Designing a minibinder against a Roseibium TetR family regulator

This site on a Roseibium transcriptional regulator of the TetR family posed a problem of mixed chemistry. Much of it was loop, where backbone groups and a few nonpolar side chains lay among charges of both signs. A binder had to pack against that surface while replacing the hydrogen bonds it took from water. All structures and binding outcomes here were computed, and none was measured experimentally.

Target sequence: MSPQTSKPANRKIVSICNRRGRPRINDDCELKSAIIDAALRIFVDHQYAGTTMDLVASHCGISKRTLYGYFPSKTSLFKEMIDTHRTAIIALPGNYDHLPLEEALMEICRFNQTEEEFARQNAILRVFFMETPATEELDEMITEHGGVNTHTLLTDWITDQVEKGRIETDDVSAAAKILIDMMIAVRVAMPLTCPGVPESFSNDLKYRKTLMKVIARGLSPR

Starting binder, 90 residues: MKELRELKQKVLDAMKDKENKRYVASHFNQAFEGLDHGALGLRRAETDISNIIYLLRKEGTKEALKLAKKLEKVLEKVKEAREEAEKAEQ

The predicted pose of the binder on its target:
């Protein structure tokens, strides 16, 4: 086994580095993004605790000096991954007034993805969710950049939709929390809480559409 | 969608609000992920590009509004590609 390199990530990163003799601002941004993409796969495979900056550099086929030039620490790399993937599960802020409520909710919650993409995004989210209890630093970072921000974004959107007469609810904050709890149940918790139900059930687009139809009816005005 | 990749850095540079800049960067990444995955992936890319345009309009500077108009043209191309993919999937 050769854990030091990943062929696809290594080739892409080497290609970026060799494109021109000196990196420019655009080339640095592309390399930084490629490192984040490769590191994500490593975090999924090895988890936060099992990942070192040496391992990331080895898999990316770059020097440790180059990696530390972009990301001073494992924590800073993980923070960038959270920031990059925040909109992977909630497509807010955004404007959805042109869509019926059910379709807007499907888009906002990213439920109209292919089964493959949905499963992949869920695996990423499980890394973030499972690493929260590891330390107070990770818990705070994920809370500030993931969890609390998501509730605020949904609360703001629901408030706007209530003002527009598209949503009716007694408690906007509770409605936002219910959407978050539903997403966590589907994306993260169902394999843990429903052990006879295969992961493919929650990944099924028909199930996701049925679920969102129920939610949209509950939020629709009478 | 070579135009979308060419515009990414200019759009990010035009975003002065730090939090909205991070949202824009994430939307670009999600849009790129969707471009090669048929009708559903293209619909995802439409959502992300529409939200980038929305955030550029919130920024409101002359440069941001110019970039929003350029992205509207990219969005139309993505919508056309999605419509073609939906016909093929029927």
């Amino acid at each position: 086994m050769s854990p030091q390199t990943s062929k696809p990530a290594n080739r892409k990163i080497v290609s970026i580095c060799n494109r021109r003799g000196r990196p420019r601002i655009n080339d640095d941004c592309e390399l930084k993004s490629a490192i984040i993409d490769a590191a994500l796969r490593i975090f999924v495979d090895h988890q936060y605790a099992g990942t070192t900056m040496d391992l990331v550099a080895s898999h990316c086929g770059i020097s440790k000096r180059t990696l530390y030039g972009y990301f001073p620490s494992k924590t800073s790399l993980f923070k960038e991954m959270i920031d990059t993937h925040r909109t992977a599960i909630i497509a807010l802020p955004g404007n959805y007034d042109h869509l019926p409520l059910e379709e807007a909710l499907m888009e906002i919650c990213r439920f109209n993805q292919t089964e493959e993409e949905f499963a992949r995004q869920n695996a990423i989210l499980r890394v973030f969710f499972m690493e929260t209890p590891a330390t107070e630093e990770l818990d705070e970072m994920i809370t500030e950049h993931g969890g609390v921000n998501t509730h605020t974004l949904l609360t703001d959107w629901i408030t706007d939709q209530v003002e527009k007469g598209r949503i009716e609810t007694d408690d906007v904050s509770a409605a936002a929390k219910i959407l978050i709890d539903m997403m966590i149940a589907v994306r993260v918790a169902m394999p843990l809480t429903c052990p006879g139900v295969p992961e493919s059930f929650s990944n099924d687009l028909k199930y996701r559409k049925t679920l969102m139809k129920v939610i949209a009816r509950g939020l629709s005005p009478r | 969608m070579k135009e979308l990749r060419e515009l990414k850095q200019k759009v990010l540079d035009a975003m002065k609000d730090k939090e909205n800049k991070r949202y824009v960067a994430s939307h670009f990444n999600q849009a790129f992920e969707g471009l090669d995955h048929g009708a559903l992936g293209l619909r995802r890319a439409e959502t992300d590009i529409s939200n980038i345009i929305y955030l550029l309009r919130k920024e409101g500077t002359k440069e941001a509004l110019k970039l929003a108009k350029k992205l509207e043209k990219v969005l139309e191309k993505v919508k056309e590609a999605r419509e073609e993919a939906e016909k093929a999937e029927q």

The binder faced the site with its second and third helices. Every swap was made in the binder, and each candidate was compared with the working design, the best one so far.

1. Gln9→Glu, Arg22→Leu and Thr47→Asp together were predicted to be very harmful to binding. No reliable complex emerged. In the binder, Gln9 had lacked steady contacts, Arg22 had rested on target Asp83, and Thr47 had packed on target Tyr96 and hydrogen-bonded to Glu107. An aspartate beside that glutamate could be repelled, though no swap was isolated.

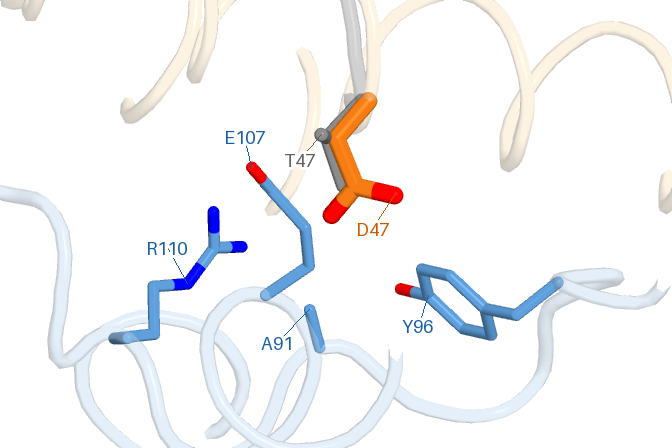
Thr47→Asp, overlaid on the earlier pose near target Tyr96, Glu107 and Arg110, with the old side chain gray, the new one orange and target residues blue. Only one of the repeated predictions is pictured each time, with dashes for its possible hydrogen bonds; some don't hold up in repeat predictions, and the text doesn't count them.

2. The computed outcome of Leu65→Glu was no real change in binding. Neither side chain, out on the fourth helix, made steady contact with the target. The starting binder remained the working design.

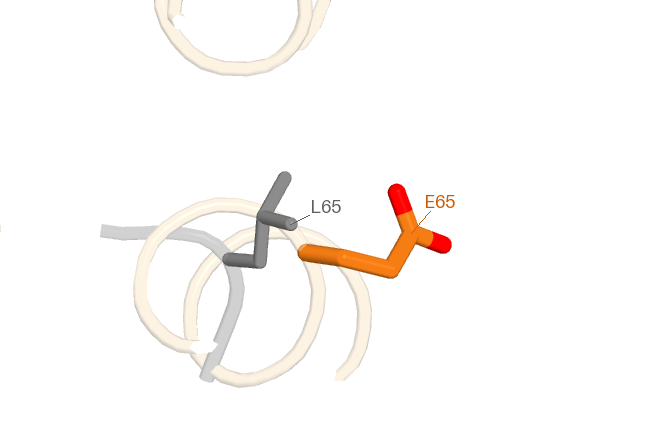
Leu65→Glu, with no target residue close enough to draw.

3. Per the model, Arg43→Pro probably enhanced recognition of the target, and it was kept. The arginine, in the third helix, had only grazed target Glu107 and Asn112, and proline made no steady contact. The pose shifted: binder His37 gained a hydrogen bond to target Arg120, while binder Tyr23 lost one to Asn149. Proline restricts the backbone, so the benefit may have come indirectly from repositioning.

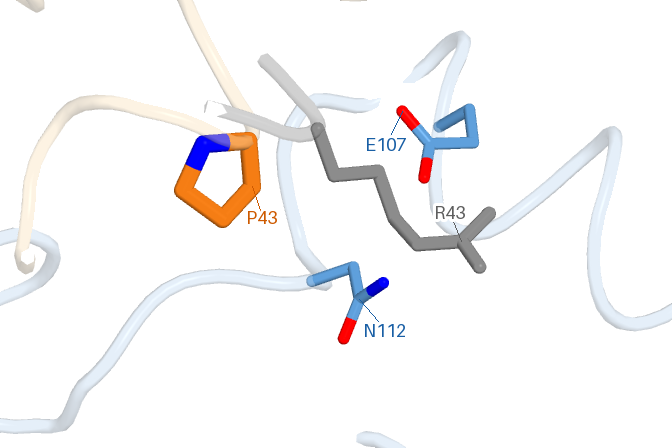
Arg43→Pro beside target Glu107 and Asn112.

4. His27→Tyr was modeled next and appeared to enhance binding, so it joined the working design. The histidine, in the second helix, had hydrogen-bonded to the backbone of target Pro93. Tyrosine packed on target Thr87 and Ala91 and hydrogen-bonded to the backbone of Ala91, Leu92 and Pro93. A ring tipped with a hydroxyl plausibly suited this loop by offering both nonpolar surface and a polar partner.

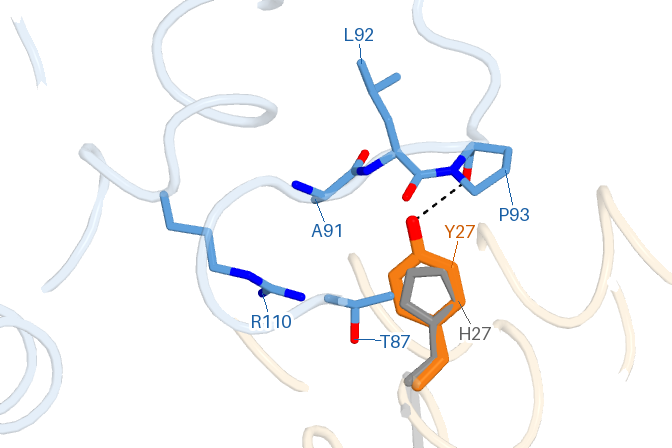
His27→Tyr among target Thr87, Ala91, Leu92 and Pro93.

5. For predicted binding, Tyr27→Trp was severely harmful. The model could no longer place the binder with confidence. Tryptophan is bulkier and has no hydroxyl, so it probably could not reproduce tyrosine's fit against the target backbone from Ala91 to Pro93.

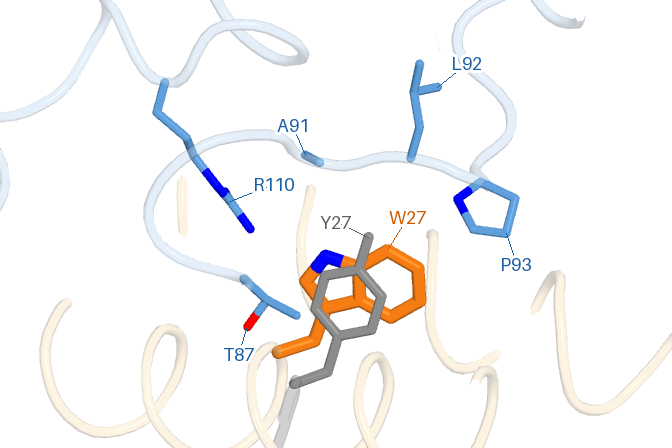
Tyr27→Trp near target Thr87, Ala91, Leu92 and Pro93.

6. The outcome of Tyr27→Phe, Glu33→Gln and Leu55→Tyr was a large predicted loss of binding. No dependable pose remained. The swaps removed the hydroxyl facing the target loop, neutralized a salt bridge partner of target Arg120, and enlarged the side chain on target Pro93. The missing hydroxyl was a reasonable suspect, but blame could not be apportioned.

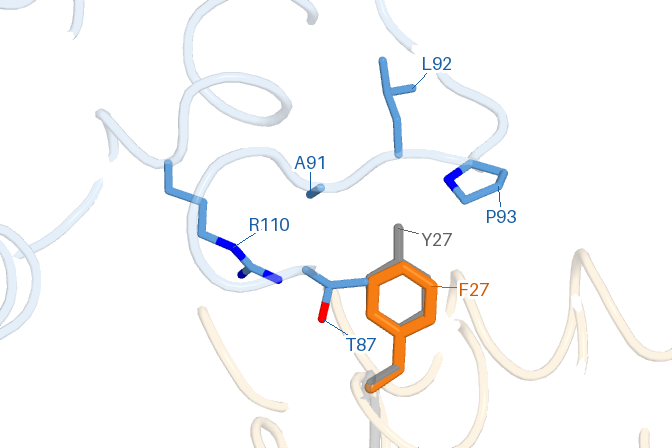
Tyr27→Phe, overlaid on the earlier pose near target Ala91, Leu92 and Pro93.

7. According to the model, Glu33→Lys probably left recognition intact. The salt bridge to target Arg120 gave way to hydrogen bonds with the backbone of target Asp83 and Arg86. Either the bridge contributed little or the new bonds compensated. The working design kept glutamate.

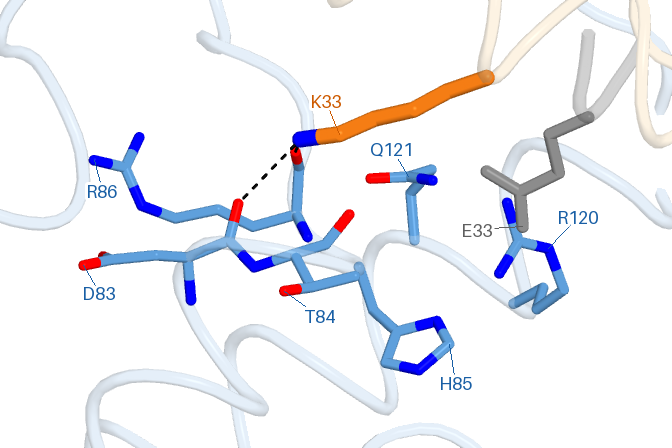
Glu33→Lys near target Asp83, Arg86 and Arg120.

8. When modeled, Tyr23→Leu appeared to impair binding severely. The tyrosine, in the second helix, had packed on target Arg86, Pro93 and Leu153, whereas the leucine candidate had no trustworthy placement. Leucine is shorter and lacks a flat ring, so it probably could not span those residues.

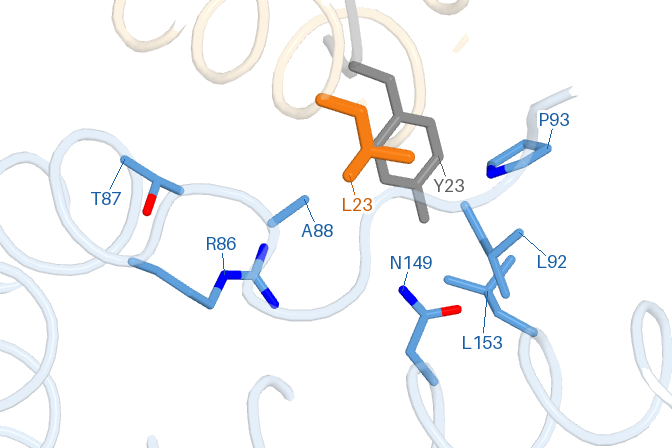
Tyr23→Leu among target Arg86, Pro93, Asn149 and Leu153.

9. Leu55→Met was computed to be inconsequential for binding and was not adopted. Both side chains packed on target Pro93 from the third helix, suggesting that a flexible nonpolar group served about as well as a branched one.

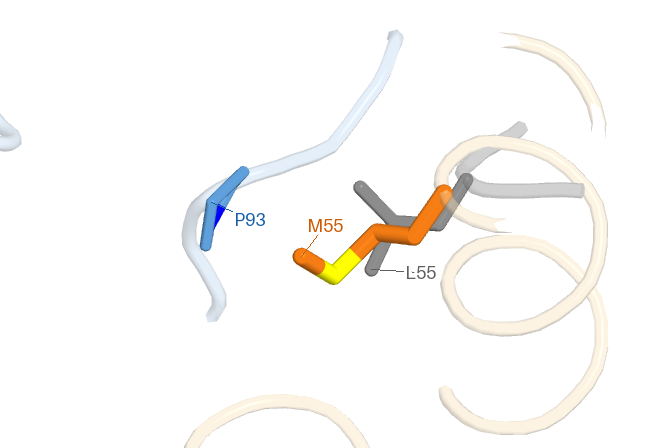
Leu55→Met beside target Pro93.

10. The predicted outcome of Leu55→Arg was a steep loss of binding. The model found no convincing complex. Since methionine had been tolerated, the likely difficulty was placing a large charged group against the nonpolar ring of target Pro93.

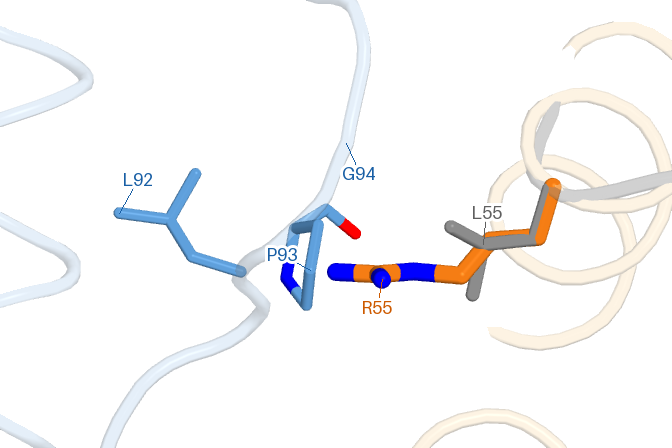
Leu55→Arg, overlaid on the earlier pose near target Leu92, Pro93 and Gly94.

11. Per the model, Asn29→Arg, Thr47→Asn and Asp48→Glu probably impaired recognition greatly. Binder Arg29 packed on target Thr84, which asparagine had only brushed, and Glu48 preserved the salt bridge to target Arg110. Asn47, however, lost threonine's hydrogen bond to target Glu107, and binder Tyr23 and Ser26 also shed contacts. These losses may have mattered, though none could be singled out.

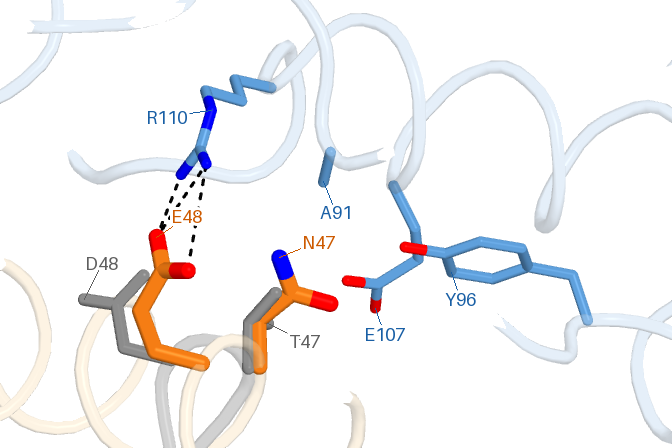
Thr47→Asn and Asp48→Glu near target Tyr96, Glu107 and Arg110.

12. Modeled together, Ser26→Ala, Leu40→Asn and Asn51→Asp appeared to impair binding drastically. No credible pose survived. Binder Ser26 had hydrogen-bonded to target Thr84, Arg86 and Thr87, while Leu40 had hardly touched the target. Binder Asn51 had bonded to target Tyr96 and the Ala91 backbone. Aspartate cannot donate hydrogen bonds as an amide does, which offered one possible explanation.

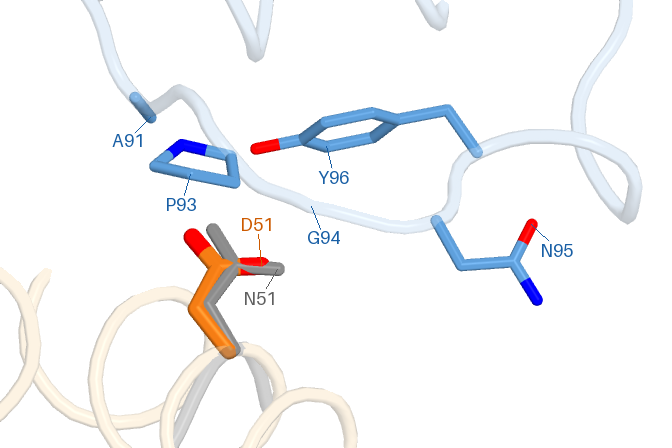
Asn51→Asp, overlaid on the earlier pose near target Ala91, Gly94 and Tyr96.

13. For binding, Arg22→Lys, Ser26→Glu and Tyr54→Phe were predicted to be harmful. Binder Phe54 retained tyrosine's packing on target Pro93, Gly94 and Asn95. Lys22 lost arginine's packing on target Arg86, and Glu26 made none of serine's contacts. Binder Tyr23 and Tyr27 also lost contacts, suggesting a loosened second helix without identifying the responsible swap.

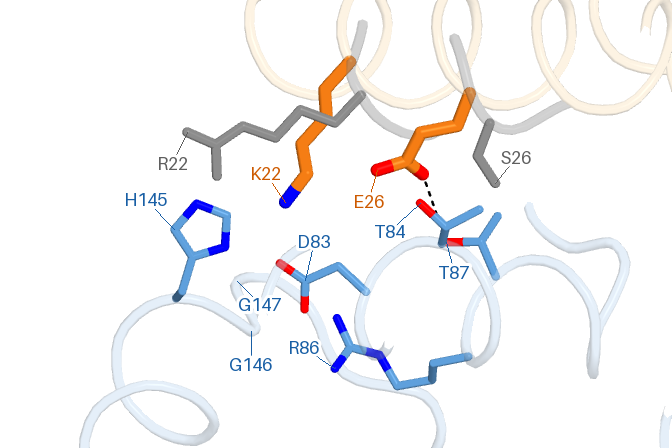
Ser26→Glu and Arg22→Lys near target Asp83, Arg86, Thr87 and Gly146.

14. The modeled outcome of Ser26→Asn was essentially unchanged binding, and serine was retained. Asparagine made no steady contact, while binder Gln30 gained a hydrogen bond to the target Ala88 backbone. Serine's bonds thus seemed dispensable. Binder Tyr23 and Tyr27 lost contacts as in the previous candidate, so those losses alone did not explain that earlier decline.

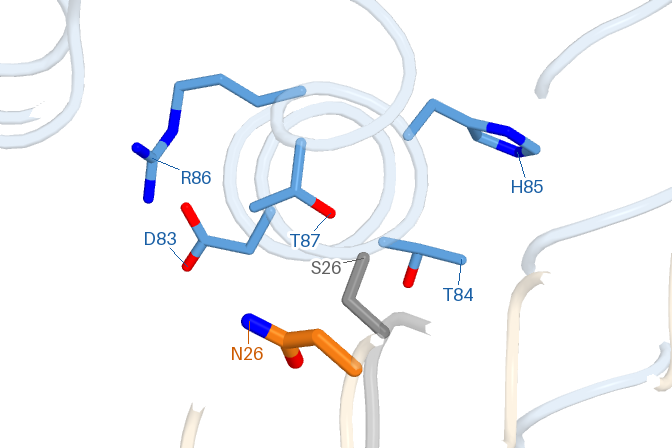
Ser26→Asn near target Thr84, Arg86 and Thr87.

15. By the model's estimate, Lys21→Glu, Pro43→Arg and Leu65→Glu probably enhanced recognition, and all three were carried forward. Binder positions 21 and 65 had no steady target contacts before or after. The restored Arg43 now formed a salt bridge with target Glu107, and binder Leu40 gained packing on target Gln113. The bridge may have helped, but removing this same arginine had earlier been favorable. Its value probably depended on context, which now included Tyr27 and two new glutamates.

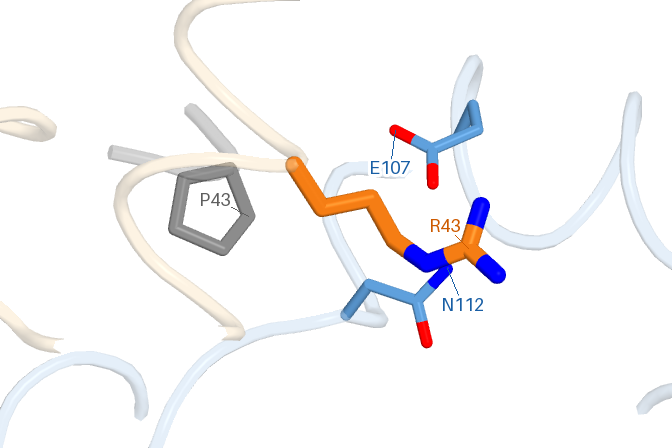
Pro43→Arg beside target Glu107 and Asn112.

16. Glu19→Arg, Tyr23→Thr and Leu40→Met appeared in the model to impair binding heavily. Binder Met40 kept leucine's packing on target Asn112, Gln113 and Thr114 and added Leu205. However, Arg19 lost glutamate's salt bridge to target Arg86. Thr23 only skimmed target Pro93, giving up tyrosine's broad packing and its regained hydrogen bond to Asn149. This echoed Tyr23→Leu, although the charge reversal could also have contributed.

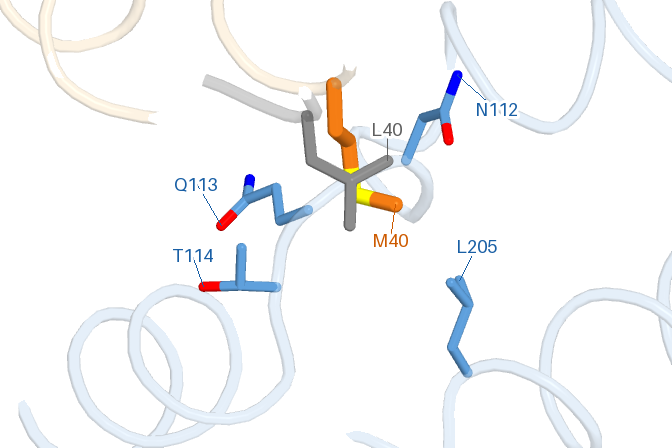
Leu40→Met near target Asn112, Gln113, Thr114 and Leu205.

Candidate 15 was the best overall, with a confidently modeled interface and far better predicted binding than the start. Its net changes were Lys21→Glu, His27→Tyr and Leu65→Glu.

Final binder: MKELRELKQKVLDAMKDKENERYVASYFNQAFEGLDHGALGLRRAETDISNIIYLLRKEGTKEAEKLAKKLEKVLEKVKEAREEAEKAEQ

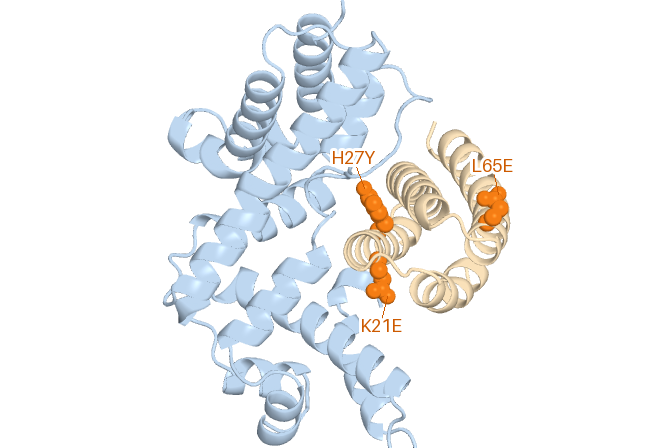
The final complex, with the target pale blue, the binder pale orange and side chains differing from the start as orange spheres.

The predictions chiefly favored three binder side chains around target Pro93. Position 23 needed tyrosine's reach across target Arg86, Pro93 and Leu153. Position 27 did best with tyrosine, which bonded to the loop backbone, and position 55 suited nonpolar leucine or methionine. Binder positions 26 and 33 were more forgiving.

The favored design also paired charges: binder Glu19 with target Arg86, Arg43 with Glu107, Arg44 with Glu117, and Asp48 with Arg110. Binder Thr47 and Asn51 supplied hydrogen bonds to target Glu107 and Tyr96, respectively. The individual worth of these polar contacts remained uncertain.

The predictions argued most directly against leucine at binder position 23, tryptophan at 27 and arginine at 55. More tentatively, they discouraged removing the Tyr27 hydroxyl or placing aspartate at 47 or 51.